Designing a minibinder against a FeoA domain protein

A phenylalanine, followed by two glycines, sat in a loop of our target, a FeoA domain protein from Francisellaceae. The starting minibinder, a helical chain of 93 residues, lay against that loop and the target's greasy N-terminal helix. Every structure and every change in binding came from computation, not measurement.

Target sequence: MKLIMVIIYRMSVYKSNTKYKIKGYREECPISYKNKLLSLGLLPGKVLEIKRKALFGGPCQVSVRNADISIRIKELNLLELEEIN

Starting binder: SNEEKYKEQFKRIDELKYTDEEEKEELKKFLLNPKDLFLKNSKLRESFLGDLGLTKEEQKEVIEALQKDEDKFVDSFIKDYFEKQAEIAKKNQ

Predicted structure:
């Protein structure tokens, strides 16, 4: 069933124990969400690391500037990210 | 029981190299009680499927597929999951 494949793909976009460089915010990012991301330290040029990600929803535990924060997948999707290996 | 039915899949889950233990346990919970995750907890279903960007109609399609044939739904899910994990493992080598 095609929806199962879509679910698996979308839930696998961000990998645990992986670092991403923040390139910016997506153009469609609402100002309120941008303000939240800024206040959490999720700024262009910074590196975030996915520490823990629930398989079936829930907030992700992310490290940025040596601080652990909780953020939802939909909020991470508002960042333009580049995987760093 | 689903534990016996999916005994080989449980073993394959335990052998995944690039998957943390918490993810493995969540997948096992799904295999044991698939309807708990997608049907019985509407708040979890809405926050999971909705946050992934599925429309309400797409969410309904997932629900109906699971209700119609649980075994087929689970088999499809685990097959696609392992296929994706194989892709991830290949990249990490």
């Amino acid at each position: 069933m095609k929806l199962i494949m879509v679910i698996i793909y979308r839930m696998s976009v961000y990998k645990s124990n992986t670092k991403y460089k923040i390139k910016g915010y997506r153009e469609e990012c609402p100002i309120s969400y941008k303000n939240k991301l800024l206040s959490l330290g999720l700024l262009p040029g910074k590196v975030l690391e996915i520490k823990r990600k629930a398989l079936f929803g829930g907030p992700c535990q992310v490290s940025v500037r040596n601080a652990d924060i909780s953020i939802r997948i939909k909020e991470l999707n508002l960042l333009e990210l580049e995987e760093i290996n | 029981s689903n534990e016996e039915k999916y005994k080989e899949q449980f073993k394959r889950i335990d052998e995944l190299k690039y998957t943390d233990e918490e993810e493995k346990e969540e997948l096992k919970k799904f295999l044991l009680n698939p309807k708990d995750l997608f049907l019985k907890n509407s708040k979890l279903r809405e926050s999971f499927l909705g946050d992934l960007g599925l429309t309400k109609e797409e969410q309904k399609e997932v629900i109906e597929a699971l209700q119609k044939d649980e075994d087929k739904f689970v088999d499809s899910f685990i097959k696609d999951y392992f296929e994706k994990q194989a892709e991830i493992a290949k990249k990490n080598q």

Substitutions were always made in the binder, and each mutant was built from, and compared with, the best design so far.

1. With Y18L and K84V, predicted binding was unchanged. Binder position 18, in a loop, had no steady target contact either way. In helix 6, K84 had lain against the target's I8 and S12, and valine met I8 and Y9 instead. The starting design remained the best so far.

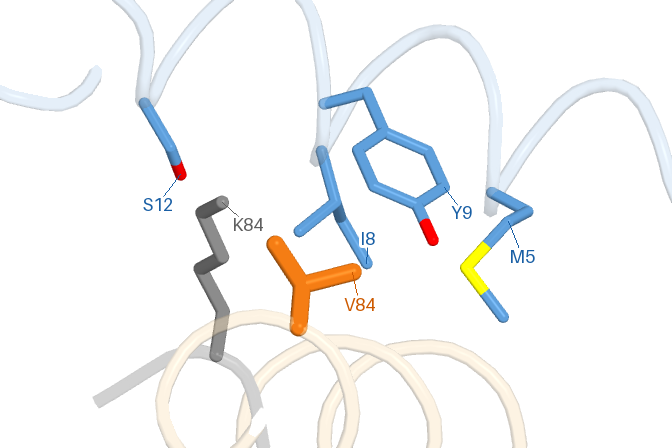
K84V beside target M5, I8, Y9 and S12, with the old side chain gray, the new one orange and target residues blue. These views use one predicted model apiece and draw its polar contacts as dashes; the text goes by what most predictions agree on, which may be fewer bonds.

2. Together, E22M and F77Y were expected to reduce affinity sharply. The binder's E22 had formed a salt bridge with target R52, and its F77 had nestled among target I4, I8, M11 and F56. Removing the charge or burying a hydroxyl could have hurt, but the mutant could not be placed reliably.

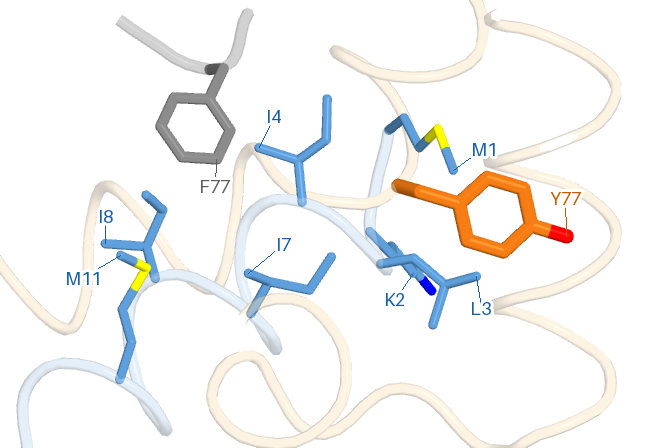
F77Y, laid onto the earlier pose, near target I4, I7, I8 and M11.

3. F48M with D51V sent computed binding far down. In binder helix 4, F48 had spanned the target's I7, M11, F56 and G57, while D51 had rested on target K74. An aromatic ring and an acid beside a lysine went at once, and with no trustworthy pose, neither could be singled out.

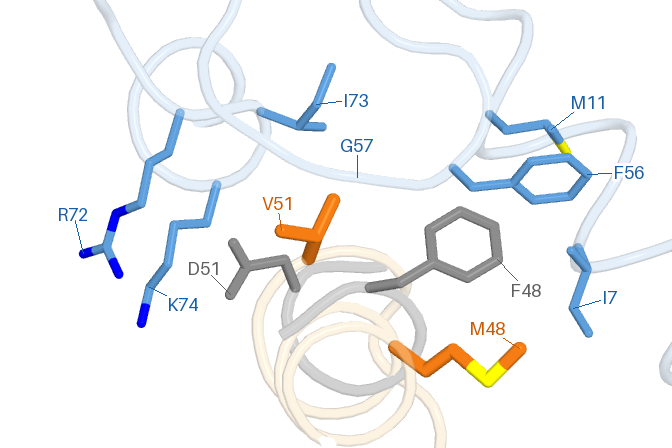
F48M and D51V, laid onto the earlier pose, near target I7, M11, F56 and K74.

4. With F48N alone, predicted affinity decreased greatly. Of the ring's target partners, the small, polar asparagine kept only G57. The binder shifted, and its E22 lost the salt bridge to target R52. In this setting, the ring had apparently helped hold the pose.

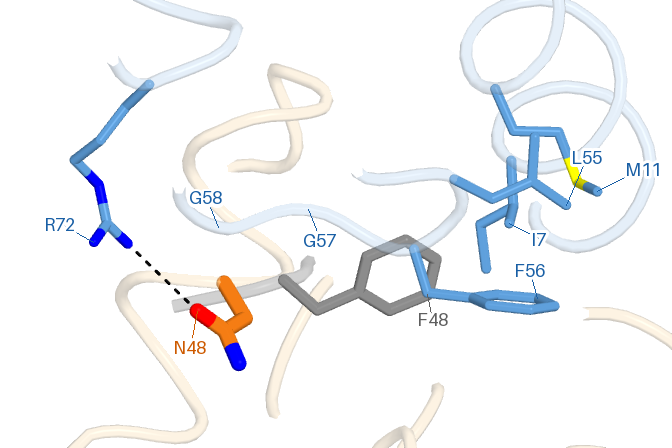
F48N with target I7, M11, F56 and G57.

5. L54M and E61R left computed binding about level. Binder L54, in a loop, had touched target I7, and methionine reached L3 as well. In binder helix 5, arginine leaned on target L3 just as glutamate had, suggesting that this contact depended little on charge.

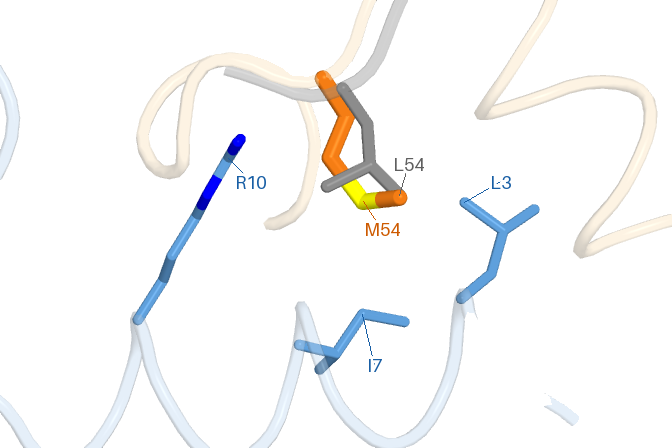
L54M beside target L3, I7 and R10.

6. When F48N was paired with S76T, predicted binding was improved. Binder N48 now lay against target G57 and G58. In helix 6, S76 had only grazed target I4, whereas threonine, with its extra methyl group, packed against M1 and I4. The binder's Y18 and D20 also engaged target S16. Since F48N alone had fared badly, S76T made the difference in this pairing, though it was never tried by itself. This mutant became the best design so far.

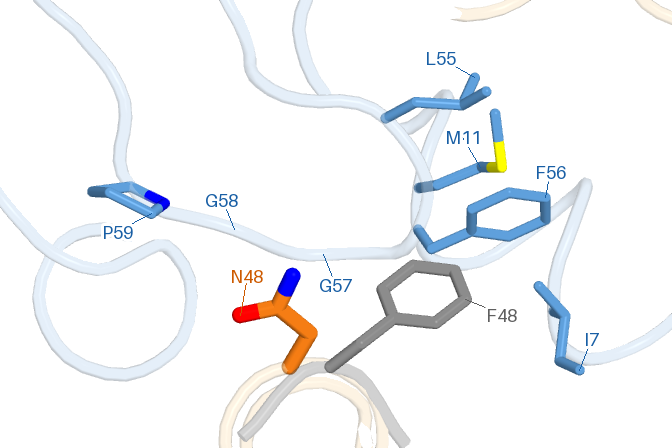
F48N near target F56, G57 and G58.

7. Y18L with T19I made the modelled interface deteriorate severely. Binder Y18 had now been resting on target K15, with a backbone hydrogen bond to S16, which the binder's T19 brushed. Neither replacement held a steady contact, and binder D20 lost its hold on target S16 and R52. The whole loop seemed to have loosened.

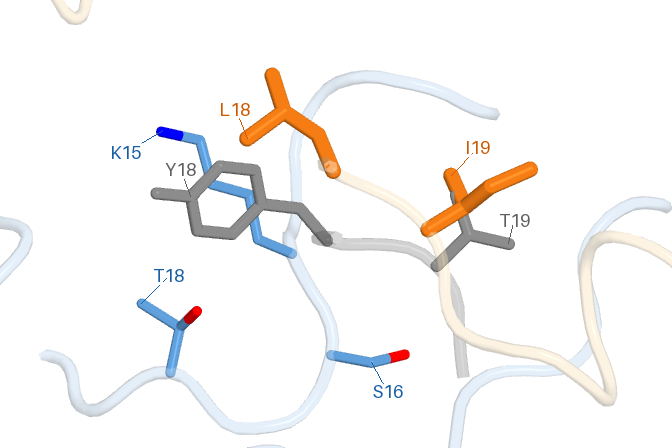
Y18L and T19I near target K15, S16 and T18.

8. K84V, on its own, was expected to reduce affinity. The binder's lysine had stretched along target I8, Y9 and S12, while the shorter valine met M5, I8 and Y9. Further off, binder Y18 lost its bond to target S16. The substitution had been tolerated in mutant 1, so its cost may have depended on the newly engaged loop.

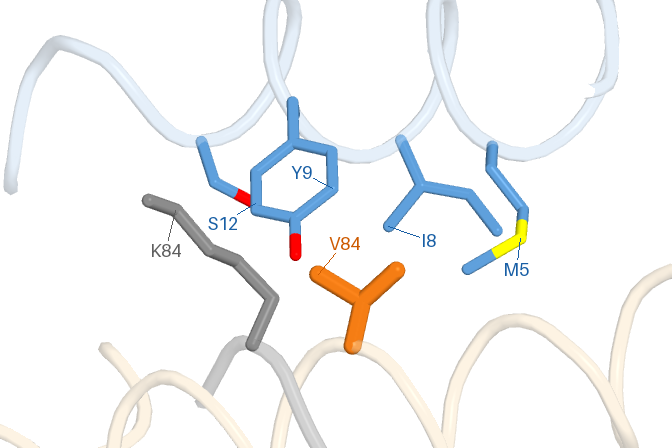
K84V with target M5, I8, Y9 and S12.

9. With only Y18L, computed binding went down steeply. The binder again lost tyrosine's contacts with target K15 and S16. Leucine has the same backbone bonding groups, so the ring probably helped position the loop. That would also explain why the substitution did no evident harm in mutant 1, when this residue had no steady contact to lose.

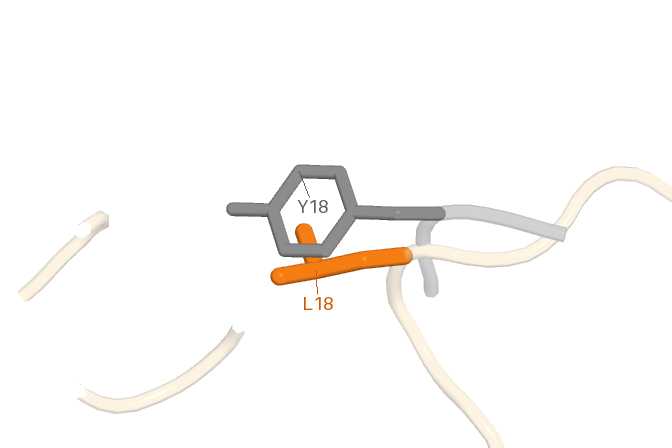
Y18L, with the old binder laid onto the new pose and no target residue close enough to draw.

10. N48I and Q85V brought a large decrease in predicted affinity. Binder N48 had sat against target G57 and G58, and binder Q85 had skimmed target S12. A branched isoleucine might have fitted poorly against the glycines, but no dependable pose emerged, and the valine could equally have been responsible.

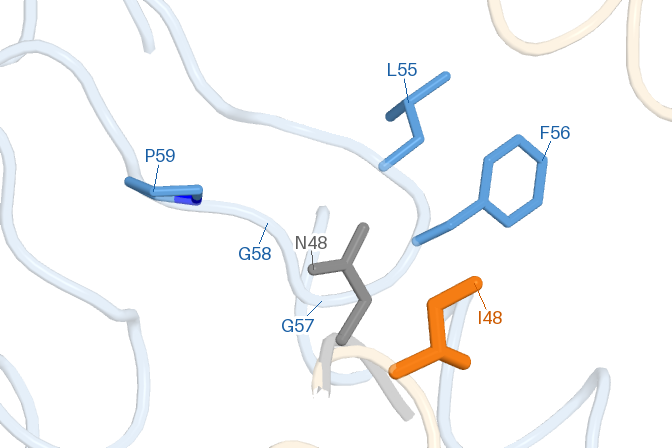
N48I near target F56, G57 and G58.

11. After R12K, predicted binding was greatly reduced. This position in binder helix 1 kept its positive charge and had no steady target contact before or after. The binder's Y18 and D20 lost hydrogen bonds to target S16, but the contacts did not explain why.

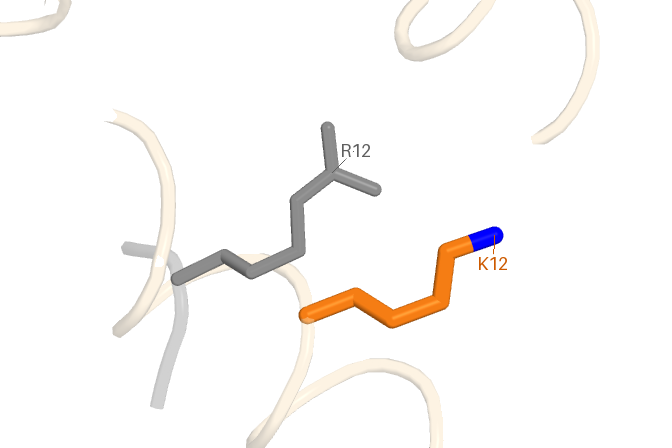
R12K, with no target residue close enough to draw.

12. T19V and D20E were expected to reduce affinity considerably. Binder D20 had hydrogen-bonded to target S16 and the backbone of K53, and packed against R52. The longer glutamate formed a salt bridge with K53 but left R52, while binder V19 lost threonine's light touch on target S16. Binder Y18 lost its backbone bond too, suggesting that the loop's fit mattered more than a new charge pair.

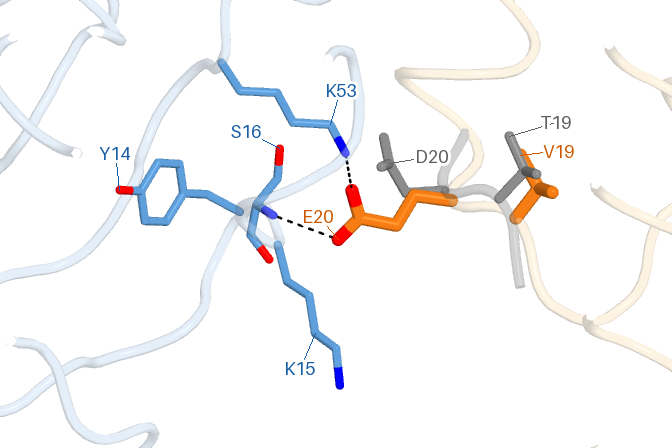
T19V and D20E, with the old binder laid onto the new pose, near target K15, S16 and K53.

13. F77A with D80S left predicted affinity essentially unchanged. In binder helix 6, alanine kept only target I4, giving up the ring's contacts with I8, M11 and F56. Binder D80 had hovered by target I4, M5 and I8, and serine settled against I8. One substitution may have offset the other, and the pair was not kept.

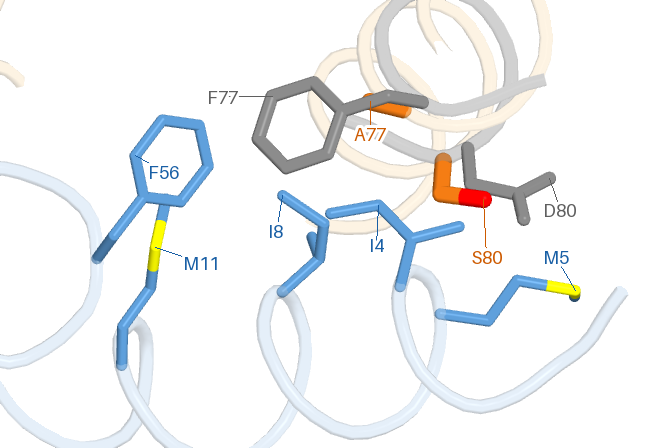
F77A and D80S with target I4, M5, I8, M11 and F56.

14. With E23F and L49Y, the modelled interface deteriorated. In binder helix 2, E23 exchanged a salt bridge with target K53 for aromatic packing on L55 and F56. Binder position 49 still met target I7, though binder V62 no longer did. Either the lost charge pair or the bulkier tyrosine could have been the cost.

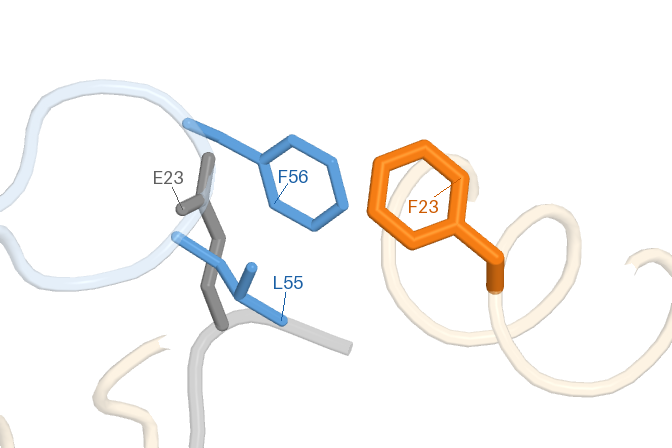
E23F, with the old binder laid onto the new pose, beside target L55 and F56.

15. D80S alone was expected to enhance affinity. The binder's serine only lightly touched target M5 and I8, much as aspartate had, and binder E23 gained packing against target K53. The benefit plausibly came from removing a charge beside a hydrophobic surface. It also suggested that F77A had cancelled a gain in mutant 13. This became the best design so far.

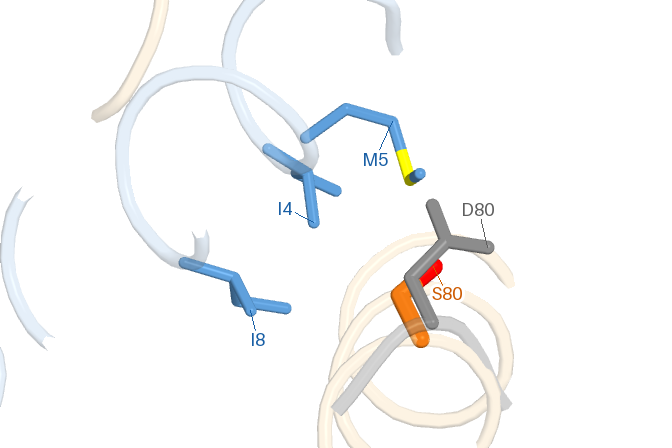
D80S beside target I4, M5 and I8.

16. L52F and N92D lowered computed binding. Binder L52 had fitted among target I7, R10, M11, G57 and I73, and phenylalanine kept these and added F56. Binder D92 turned a hydrogen bond with target K15 into a salt bridge, but came close to the like-charged target E83. Repulsion or crowding may have outweighed the added contacts.

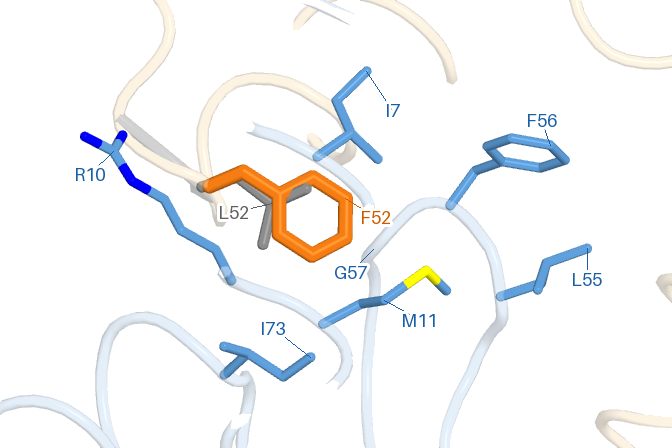
L52F among target I7, R10, M11, F56 and I73.

17. With L49Y by itself, predicted affinity decreased markedly. The binder's leucine had packed against target I7, whereas tyrosine found no steady partner, and binder Y18 let go of target K15 and S16. Tyrosine had reached I7 in mutant 14, but both results were consistent with a site better suited to leucine.

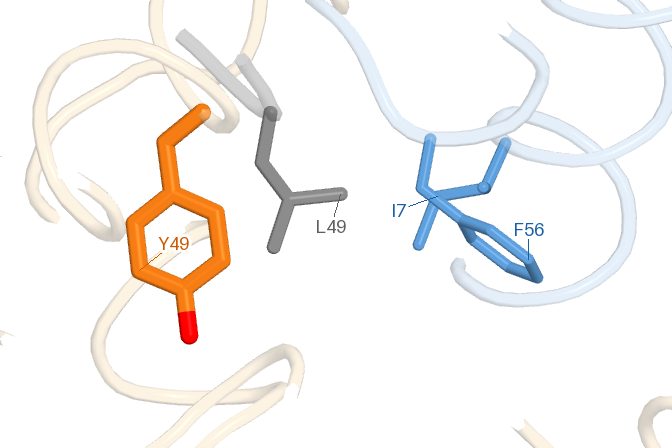
L49Y near target I7 and F56.

18. For K17A with E58L, predicted binding was reduced. Binder position 17 lost a glancing contact with target N17, while binder L58 touched target L3 as glutamate had. The binder's L49 and L52 both slipped off target I7, which may account for the decline, though neither substitution was isolated.

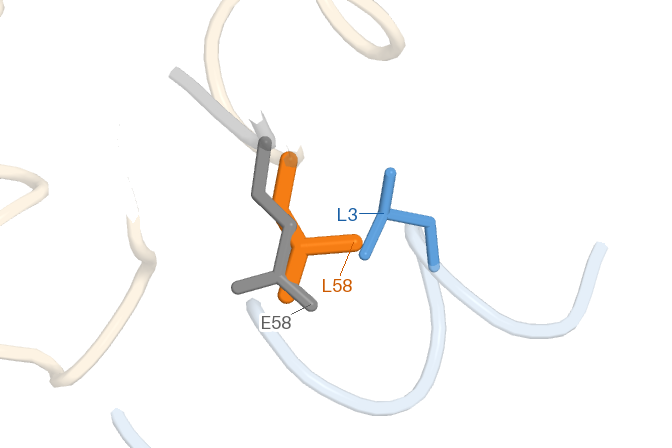
E58L beside target L3.

19. E23W and F38I made computed binding go down heavily. Binder E23 had packed against target K53 and L55, and tryptophan took L55 and F56 instead. In binder helix 3, isoleucine lost F38's contact with target F56. The pose shifted and binder Y18 came away from target K15 and S16, perhaps because the packing around F56 had been rearranged.

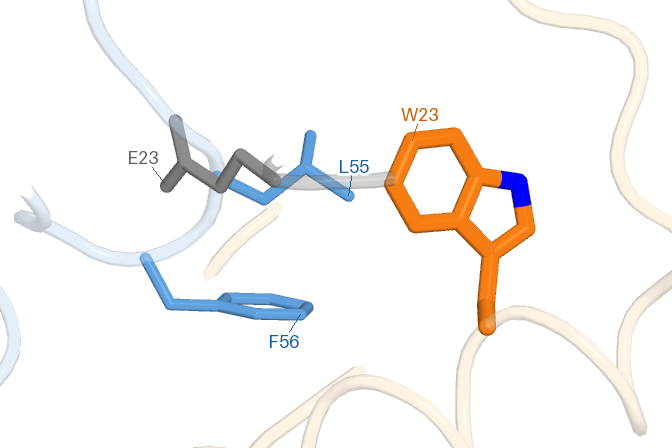
E23W, with the old binder laid onto the new pose, beside target L55 and F56.

The best design overall was mutant 15, carrying F48N, S76T and D80S. Its predicted binding was far better than the start's, and its interface was modelled with confidence.

Final binder: SNEEKYKEQFKRIDELKYTDEEEKEELKKFLLNPKDLFLKNSKLRESNLGDLGLTKEEQKEVIEALQKDEDKFVDTFIKSYFEKQAEIAKKNQ

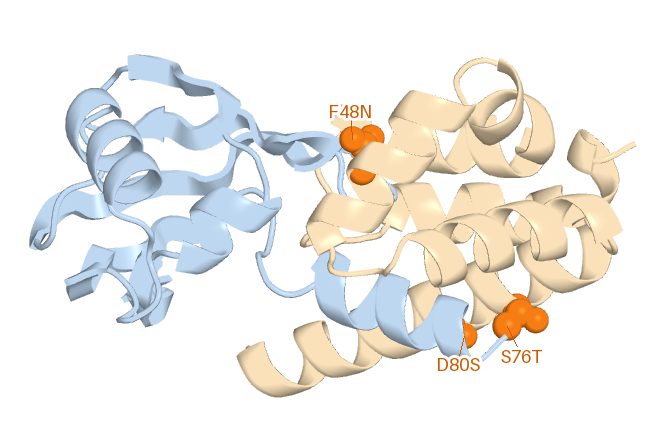
The final complex, with the target pale blue, the binder pale orange and the side chains that differ from the start as orange spheres.

So what did this target want? The predictions favored hydrophobic cover for its loop, with binder F30, L37, F38 and F77 around target F56, and binder L27 against target L55. Along the target's N-terminal helix, they favored the binder's leucines at 49 and 52 against I7, threonine at 76 against M1 and I4, a small neutral serine at 80 and a long lysine at 84. Asparagine at binder position 48, beside the target's glycines, was favored only in the company of T76.

Around that core, the preferred model placed binder E22 and D51 in salt bridges with target R52 and R72, respectively, and binder Y18 and D20 against the target's K15 and S16 loop. The predictions argued against leucine at 18 once that loop was engaged, tyrosine at 49 and even lysine for the binder's R12. Aromatics at binder positions 23 and 52 also fared poorly, though only in paired substitutions. Added bulk or a new salt bridge was no guarantee of better predicted binding when established contacts were lost along the way.